Biochemist: The target is the SF4 helicase domain-containing protein from unclassified Sporosarcina, and the binder is a 67-residue minibinder.
Target sequence: MGKSTYLQQKTLADALGANVYLALYRNSPGDDDEGDEVADYTRLPVTFTTPARKKALMMCENSNIVTFPPKSGGYGTITHVGLRDAEVGGNLLYYAQLKRAIRSTNDKTAVEFLAGELKVSED
Starting binder sequence: MKEVDGYFAERLPFEDGVLRALVVPVNPDEEPMEMIVAIPDSIEFDSEDDMIRFVIKRHKAFKAANA

Modelled complex:
């Protein structure tokens, strides 16, 4: 079975159109949402561009900058991110390994993701 | 180390794709802060000066949002 362009766009829009939060992980959550999420922080809201075809993929990317403030004890070694449907609890929607792990071990460091850093595709 | 808009910034040794910098205020009553910025491939800097100005701009935006 093939997936139509309409369904590729609908899937991204339905998943990422509202109520999306960026979560930080010290290892992969995986398909079953079993990752080691950073403790004692707040997931932050993230918004996405309207899905559009880029090359061979239906794609969108974060349209806002997401800045995690300095926190007591730092964030540790962040290796993965996840997109979730709630600030607390909720469901994992998408996840990915970062291009480069982010190490933050002190309480004077902010961690920021610029617009366009978080790309999501459907095919 | 170049002063921009009341701050100095020093890029720390760090791996590609993630910018890490220490931002040091000229005002001694304000504490230094580190910024780690994940940068998409579509953003390129022409020089170290451009990168430093960029980091200071991000730091000012953060401070403004948390004022």
């Amino acid at each position: 079975m093939g997936k139509s362009t309409y369904l590729q766009q609908k899937t991204l829009a339905d998943a990422l159109g509202a109520n999306v939060y960026l979560a930080l992980y010290r290892n992969s959550p995986g398909d079953d949402d079993e990752g080691d999420e950073v403790a004692d922080y707040t997931r932050l809201p993230v918004t996405f561009t309207t899905p559009a075809r880029k090359k061979a993929l239906m794609m969108c990317e974060n349209s806002n900058i997401v800045t995690f403030p300095p926190k007591s004890g730092g964030y540790g070694t962040i290796t993965h991110v996840g997109l979730r449907d709630a600030e607390v609890g909720g469901n994992l929607l998408y996840y990915a390994q970062l291009k480069r792990a982010i190490r933050s071990t002190n309480d004077k460091t902010a961690v920021e993701f610029l617009a366009g850093e978080l790309k999501v595709s459907e095919d | 180390m170049k002063e921009v808009d009341g701050y100095f910034a020093e890029r720390l040794p760090f791996e590609d794709g993630v910018l890490r910098a220490l931002v040091v205020p000229v005002n001694p009553d304000e504490e230094p802060m580190e910024m780690i910025v994940a940068i998409p491939d579509s953003i390129e800097f022409d020089s170290e000066d451009d990168m430093i100005r960029f980091v200071i701009k991000r730091h000012k935006a953060f401070k403004a949002a948390n004022a």
All the structures and all the shifts in binding discussed here are computed predictions, not measurements. The first design carries two swaps, M35Q and A38L. Both positions lie on the binder's fourth strand. M35 only grazes target A110 and E112, while A38 touches F113 and E117 and its backbone hydrogen-bonds with E112 and L114. What happens?

Structural biologist: It ranks far worse, so the parent sequence stays as it is. Neither new side chain gets a reliable placement against the target, so there are no new contacts to interpret. Q35 brings polarity to a spot beside A110, which may hurt, but the pair can't be separated here.

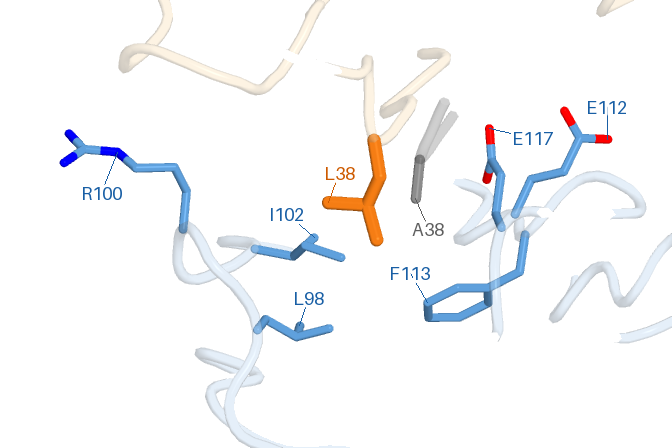
Close-up of A38L, with the old side chain in gray, the new one in orange and target residues L98, R100, I102, E112, F113 and E117 in blue. Each close-up shows one of several predicted models, with close polar atoms joined by dashes; some don't hold up in repeat predictions, and the text doesn't count them.

Biochemist: Next is V37N alone, on the same strand. V37 rests against target E112 and L114.

Structural biologist: This one is predicted to be strongly deleterious, and V37 stays. N37 keeps only marginal contact with E112 and L114. Some neighbors gain contacts, but E15 loses its hold on target R100 and A38 loses its backbone hydrogen bond with L114. The likely reason is that a polar amide is a poor partner for the greasy side chain of L114.

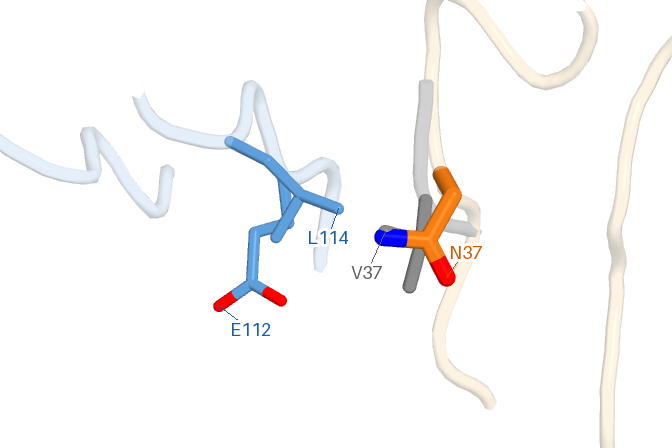
Close-up of V37N beside target residues E112 and L114.

Biochemist: Now E15F with F54Y. E15, on strand 2, touches target R100 and forms a salt bridge with it. F54, on the helix, sits against target L114.

Structural biologist: The design falls far behind the parent sequence in silico, and neither swap is kept. F15 still touches R100 and Y54 still touches L114, but the salt bridge is gone. Losing a negative charge next to an arginine probably costs something. How much Y54 adds to the damage is unknown.

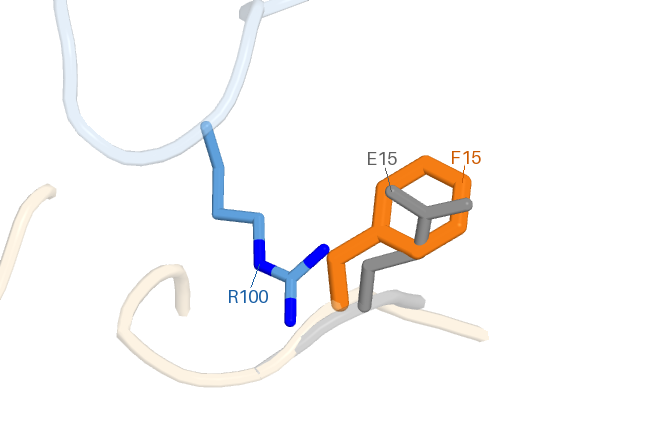
Close-up of E15F beside target residue R100.

Biochemist: The neighboring loop residue, D16, just reaches target R100. What does D16K do?

Structural biologist: It ranks worse and is dropped. K16 makes the same slight contact with R100, but now positive faces positive, and that repulsion is a reasonable explanation. E34 also loses its side-chain hydrogen bond to target T109, a change the swap doesn't obviously explain.

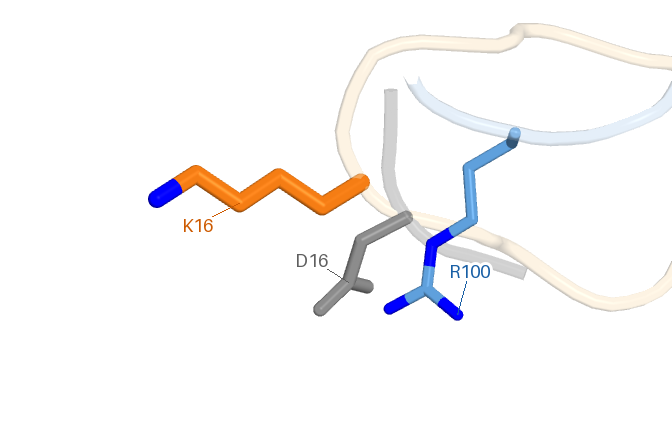
Close-up of D16K beside target residue R100.

Biochemist: E31D keeps the charge and shortens the side chain. E31 is a loop residue in a salt bridge with target K108.

Structural biologist: The modelled interface deteriorates, and E31 stays. D31 still forms the salt bridge with K108, yet elsewhere E15 loses its salt bridge with R100 and V18 loses its contact there. The shorter side chain may hold K108 less comfortably, though the contacts don't show why R100 is affected.

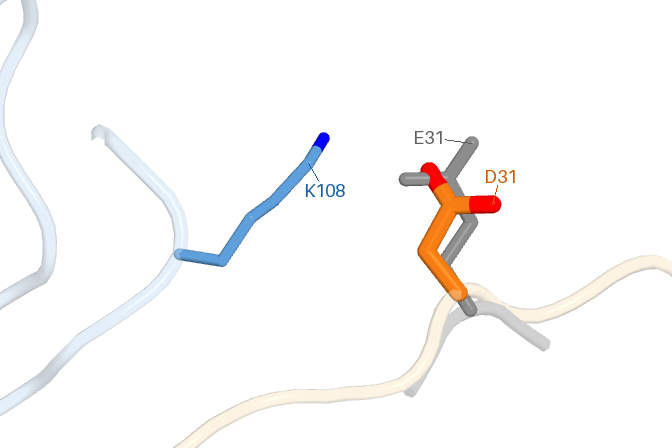
Close-up of E31D beside target residue K108.

Biochemist: M33I trades one hydrophobic residue for another. M33, on strand 4, lies against target P70.

Structural biologist: Even so, it ranks far worse, and M33 is retained. The model no longer places I33 with any certainty, so its contacts can't be read. Isoleucine is shorter than methionine and may not reach P70 as well, but that alone hardly accounts for so large a drop.

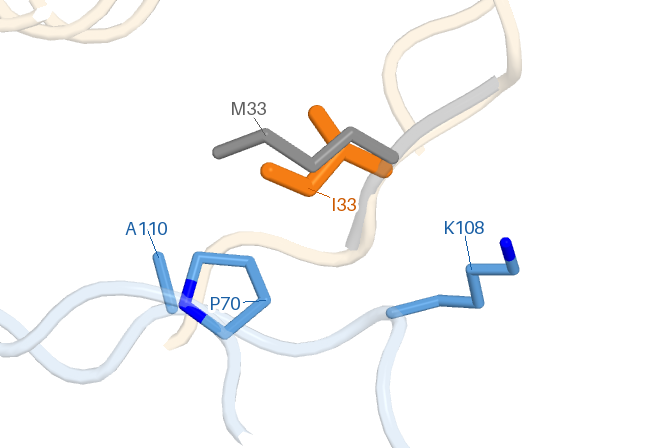
Close-up of M33I, with target residues P70, K108 and A110.

Biochemist: The next design pairs D16Q with E31W. In the parent sequence, D16 grazes target R100 and E31 bridges to target K108.

Structural biologist: It is predicted to be far worse, so both acids stay. Neither new residue has a dependable position in the model. Together the swaps remove two negative charges from a region facing basic target residues, which is the likeliest problem, although their shares can't be divided.

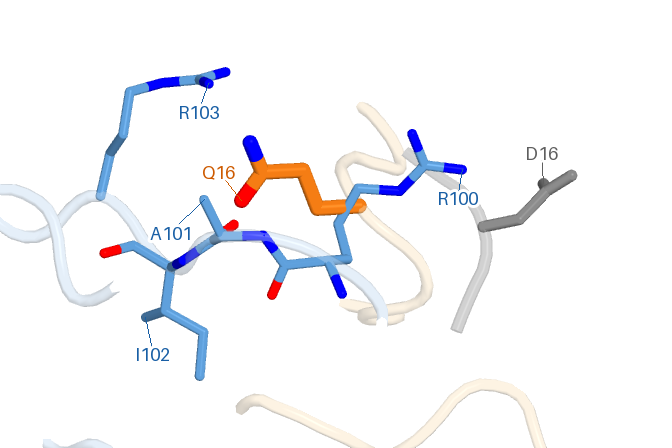
Close-up of D16Q, laid onto the earlier design's pose, with target residues R100, A101, I102 and R103.

Biochemist: M33E comes together with A38L. M33 touches target P70; A38 contacts F113 and E117 and pairs through its backbone with E112 and L114.

Structural biologist: This design also ranks far worse and is set aside. Again the model gives no reliable position for either residue. A charged E33 in place of a greasy contact with P70 is a plausible cause, but the effect of L38 isn't isolated.

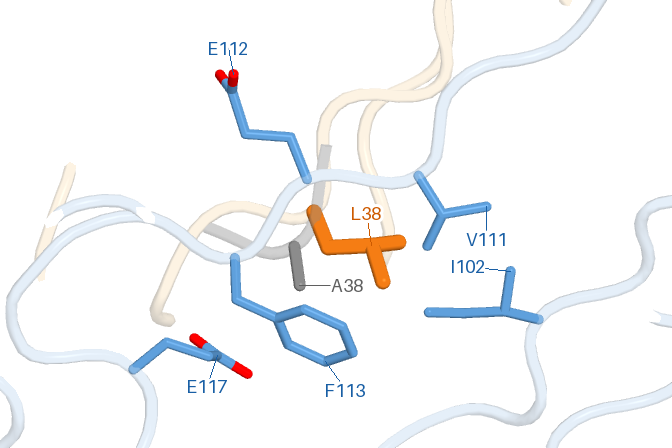
Close-up of A38L, laid onto the earlier design's pose, with target residues I102, V111, E112, F113 and E117.

Biochemist: Three swaps follow: V37I, A38L and F62W. V37 touches target E112 and L114, A38 has the contacts just described, and F62, on the helix, covers target T67, P69 and P70.

Structural biologist: The design ranks far better than the parent sequence, and all three swaps are carried forward. I37 keeps both of V37's contacts. L38 keeps the backbone hydrogen bonds and adds contact with I102, while W62 touches T67 and P70 but not P69. D16 gains a salt bridge with R100. Extra greasy surface on strand 4 probably helps, but no single swap can claim the gain.

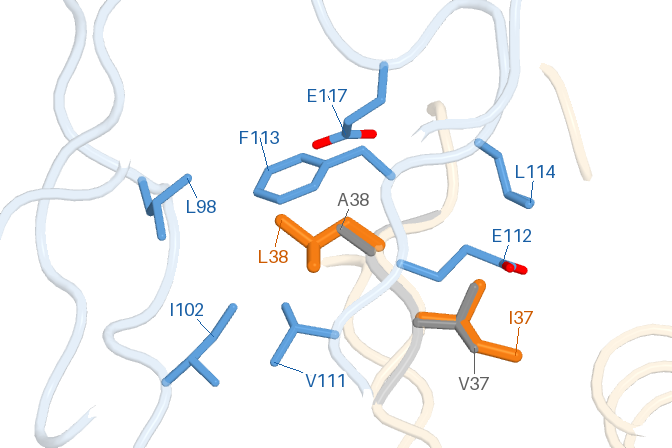
Close-up of A38L and V37I, with target residues L98, I102, V111, E112, F113, L114 and E117.

Biochemist: From that new parent sequence, try I37F with L38Q. I37 sits on target E112 and L114; L38 touches I102, F113 and E117, with backbone hydrogen bonds to E112 and L114.

Structural biologist: It ranks far worse, and I37 and L38 remain. F37 loses L114. The side chain of Q38 hydrogen-bonds to the backbone of target R100, but the residue gives up F113 and its own backbone hydrogen bonds. The salt bridges from E15 and D16 to R100 vanish too. Putting a polar side chain where L38 met hydrophobic residues is one likely fault.

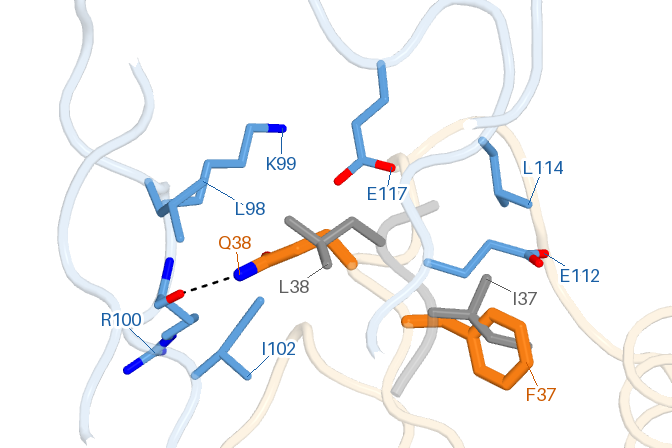
Close-up of L38Q and I37F, with target residues L98, K99, R100, I102, E112, L114 and E117.

Biochemist: Then E34P. E34, on strand 4, hydrogen-bonds through its backbone with target K108 and A110, and its side chain contacts and hydrogen-bonds to T109.

Structural biologist: The swap is predicted to be severely deleterious, so E34 stays. P34 has no trustworthy placement in the model. Proline lacks the backbone N–H of other residues and fits poorly within paired strands, which probably explains the loss.

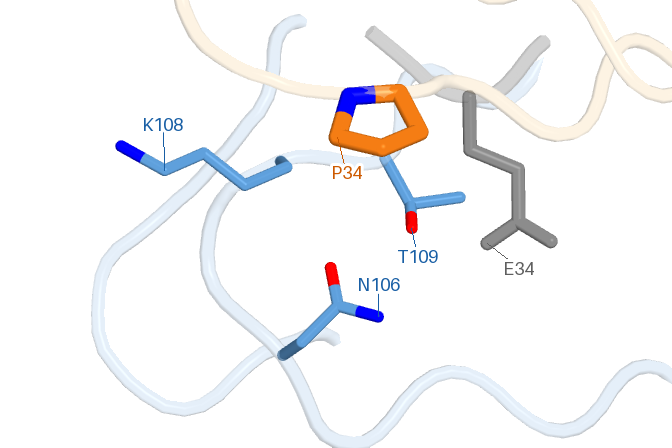
Close-up of E34P, laid onto the earlier design's pose, with target residues N106, K108 and T109.

Biochemist: F54L goes back to the helix, where F54 lies against target L114.

Structural biologist: This design outperforms the parent sequence in silico, and L54 is carried forward. Oddly, L54 has less contact with L114 than F54 did. R58 gains contact with target E112, and the smaller side chain may leave room for that, but the contacts don't settle the matter.

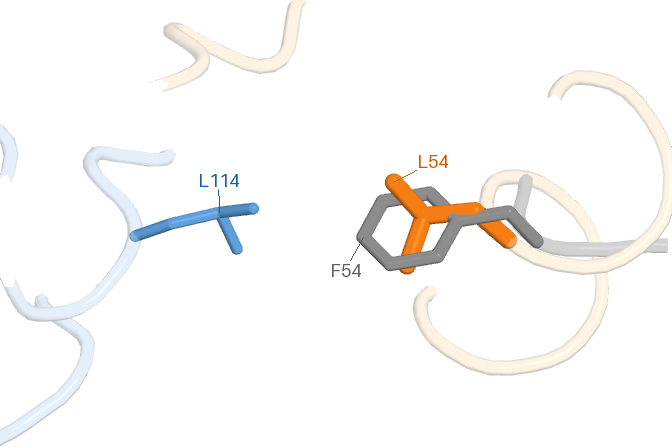
Close-up of F54L beside target residue L114.

Biochemist: D16E is combined with R58Q. D16 now touches target K99 and R100 and forms a salt bridge with R100. R58, on the helix, touches I65, E112 and L114 and forms a salt bridge with E112.

Structural biologist: The pair ranks worse, and D16 and R58 are kept. E16 only skims R100, without the salt bridge. Q58 hydrogen-bonds to E112 and still touches L114, but loses I65. A neutral glutamine can't replace arginine's charge opposite E112, so that loss may contribute alongside the one at D16.

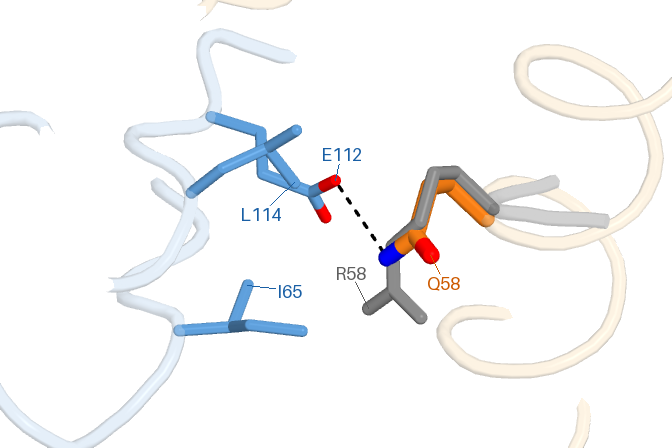
Close-up of R58Q, with target residues I65, E112 and L114.

Biochemist: P13S comes with W62F. P13, on strand 2, has no lasting contact with the target, and W62 now touches only target P70.

Structural biologist: The modelled interface improves, and both swaps are carried forward, which restores the original F62. F62 regains T67 and P69 while keeping P70, and S13 remains away from the target. The smaller aromatic ring may suit this patch better, though P13S could also contribute.

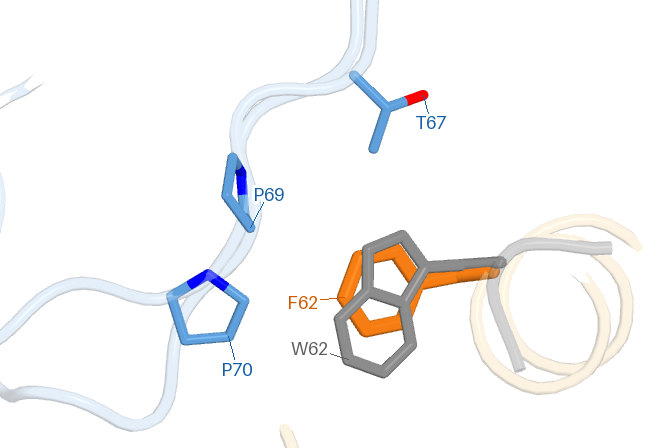
Close-up of W62F, with target residues T67, P69 and P70.

Biochemist: Now I37R, E44K and A61G. I37 touches target L114. E44, in a loop, and A61, on the helix, have no lasting target contact.

Structural biologist: This trio ranks far worse and is rejected. R37 gains a salt bridge with target E112 and still touches L114, while R58 loses its contact with E112. A charged side chain beside L114 may cost more than the new salt bridge returns, but K44 and G61 could also matter.

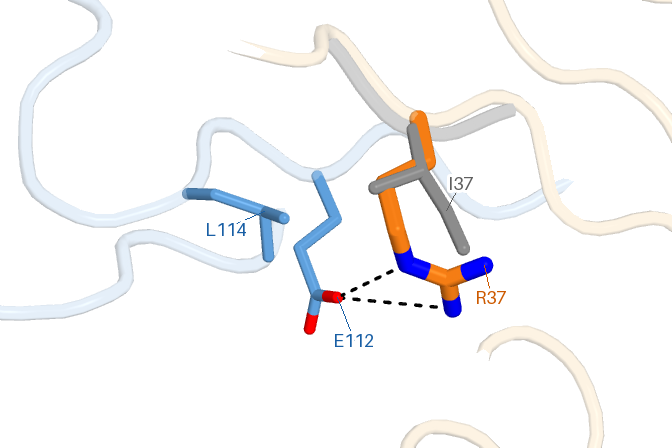
Close-up of I37R, with target residues E112 and L114.

Biochemist: I37F and L38Q return, this time with K2L. K2 is a loop residue away from the target. I37 touches L114, and L38 keeps I102, F113, E117 and its backbone hydrogen bonds with E112 and L114.

Structural biologist: The design ranks worse, so none of the three is adopted. F37 touches E112 and L114, and Q38 retains all of L38's contacts, so contacts alone don't explain the result. The polarity of Q38 against I102 and F113 is a possible cause.

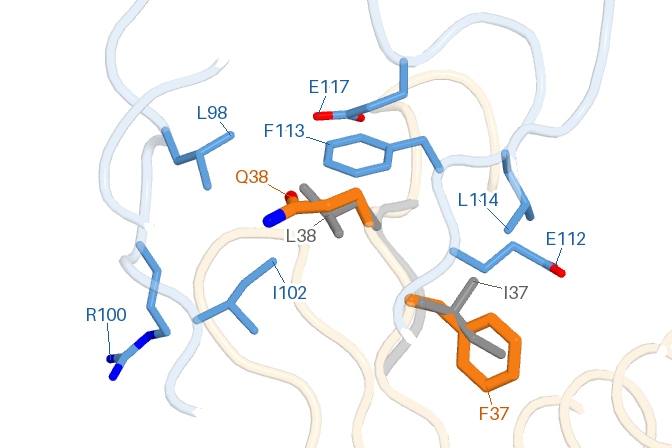
Close-up of L38Q and I37F, with target residues L98, R100, I102, E112, F113, L114 and E117.

Biochemist: Next come D5G, E15K and M35L. D5, in a loop, is clear of the target. E15 touches and salt-bridges target R100, and M35 grazes A110 and E112.

Structural biologist: The set is predicted to be neutral, and the parent sequence is left unchanged. K15 still touches R100 but loses the salt bridge, while L35 makes firmer contact with A110. A cost at one position may offset a gain at the other, but the set doesn't show that directly.

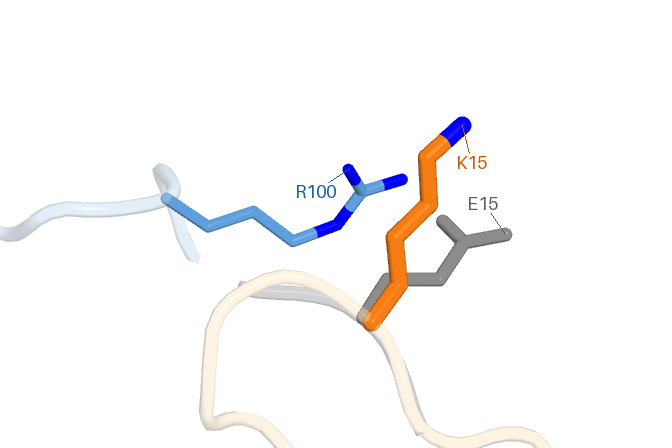
Close-up of E15K beside target residue R100.

Biochemist: N27G and E44D are both loop swaps at positions without lasting target contact.

Structural biologist: They make essentially no difference to the ranking and aren't carried forward. G27 and D44 also stay off the target, which fits the flat result.

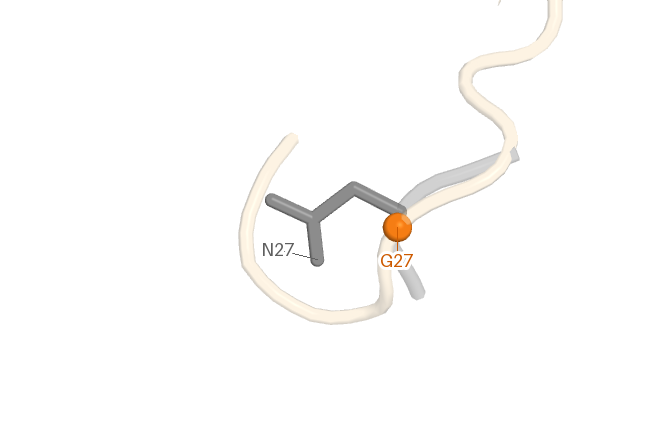
Close-up of N27G, with no target residue near enough to be drawn.

Biochemist: And E34M with R58K? E34 has its backbone hydrogen bonds with target K108 and A110 and a side-chain one to T109. R58 touches I65 and E112 and salt-bridges E112.

Structural biologist: The pair underperforms the parent sequence in silico, and both original residues stay. M34 keeps the backbone hydrogen bonds and touches T109, but can't make the side-chain hydrogen bond. K58 keeps the salt bridge but loses I65. Either loss could matter.

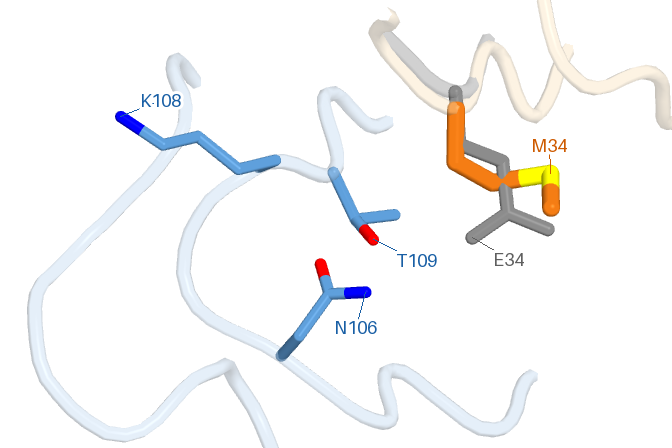
Close-up of E34M, with target residues N106, K108 and T109.

Biochemist: Which sequence is the overall best?

Structural biologist: It is the parent sequence left standing, with P13S, V37I, A38L and F54L relative to the start. It ranks far better than the starting design.
Best binder sequence: MKEVDGYFAERLSFEDGVLRALVVPVNPDEEPMEMIILIPDSIEFDSEDDMIRLVIKRHKAFKAANA

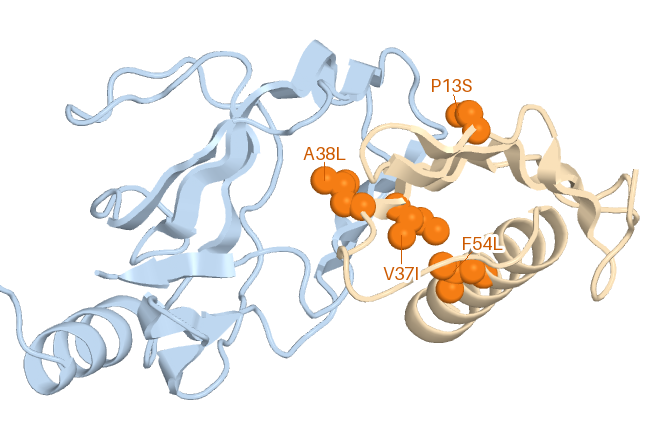
The whole final complex, with the target in pale blue, the binder in pale orange and the side chains that differ from the start as orange spheres.

Biochemist: What does this target want from a binder?

Structural biologist: The predictions favor a strand 4 that pairs with the target's 108–114 stretch and offers it greasy side chains. Position 37 suits valine or isoleucine: asparagine fails alone, and arginine and phenylalanine fail in company. Leucine at 38 belongs to the best design, yet it also appears in two poor ones beside M35Q or M33E, so its neighbors probably matter. Position 33 favors methionine, since even isoleucine does badly. Position 35 seems to accept methionine or leucine, though leucine was tried only within a set.

Charge should complement the target. Acids at 15 and 16 face R100, and glutamate at 31 faces K108. Lysine at 16 and the shorter aspartate at 31 each rank worse alone. The case at 15 is less certain, because E15K sits in a neutral set. Arginine at 58 answers E112 and also reaches I65; glutamine and lysine there appear only in worse pairs.

Glutamate at 34 adds a side-chain hydrogen bond to T109. On the helix, leucine at 54 beats phenylalanine, and an aromatic residue at 62 covers T67, P69 and P70, with phenylalanine perhaps better than tryptophan.

What to avoid, then, is proline at 34, polar or charged side chains at 33 and 37, probably glutamine at 38, and positive charge at 16 near R100.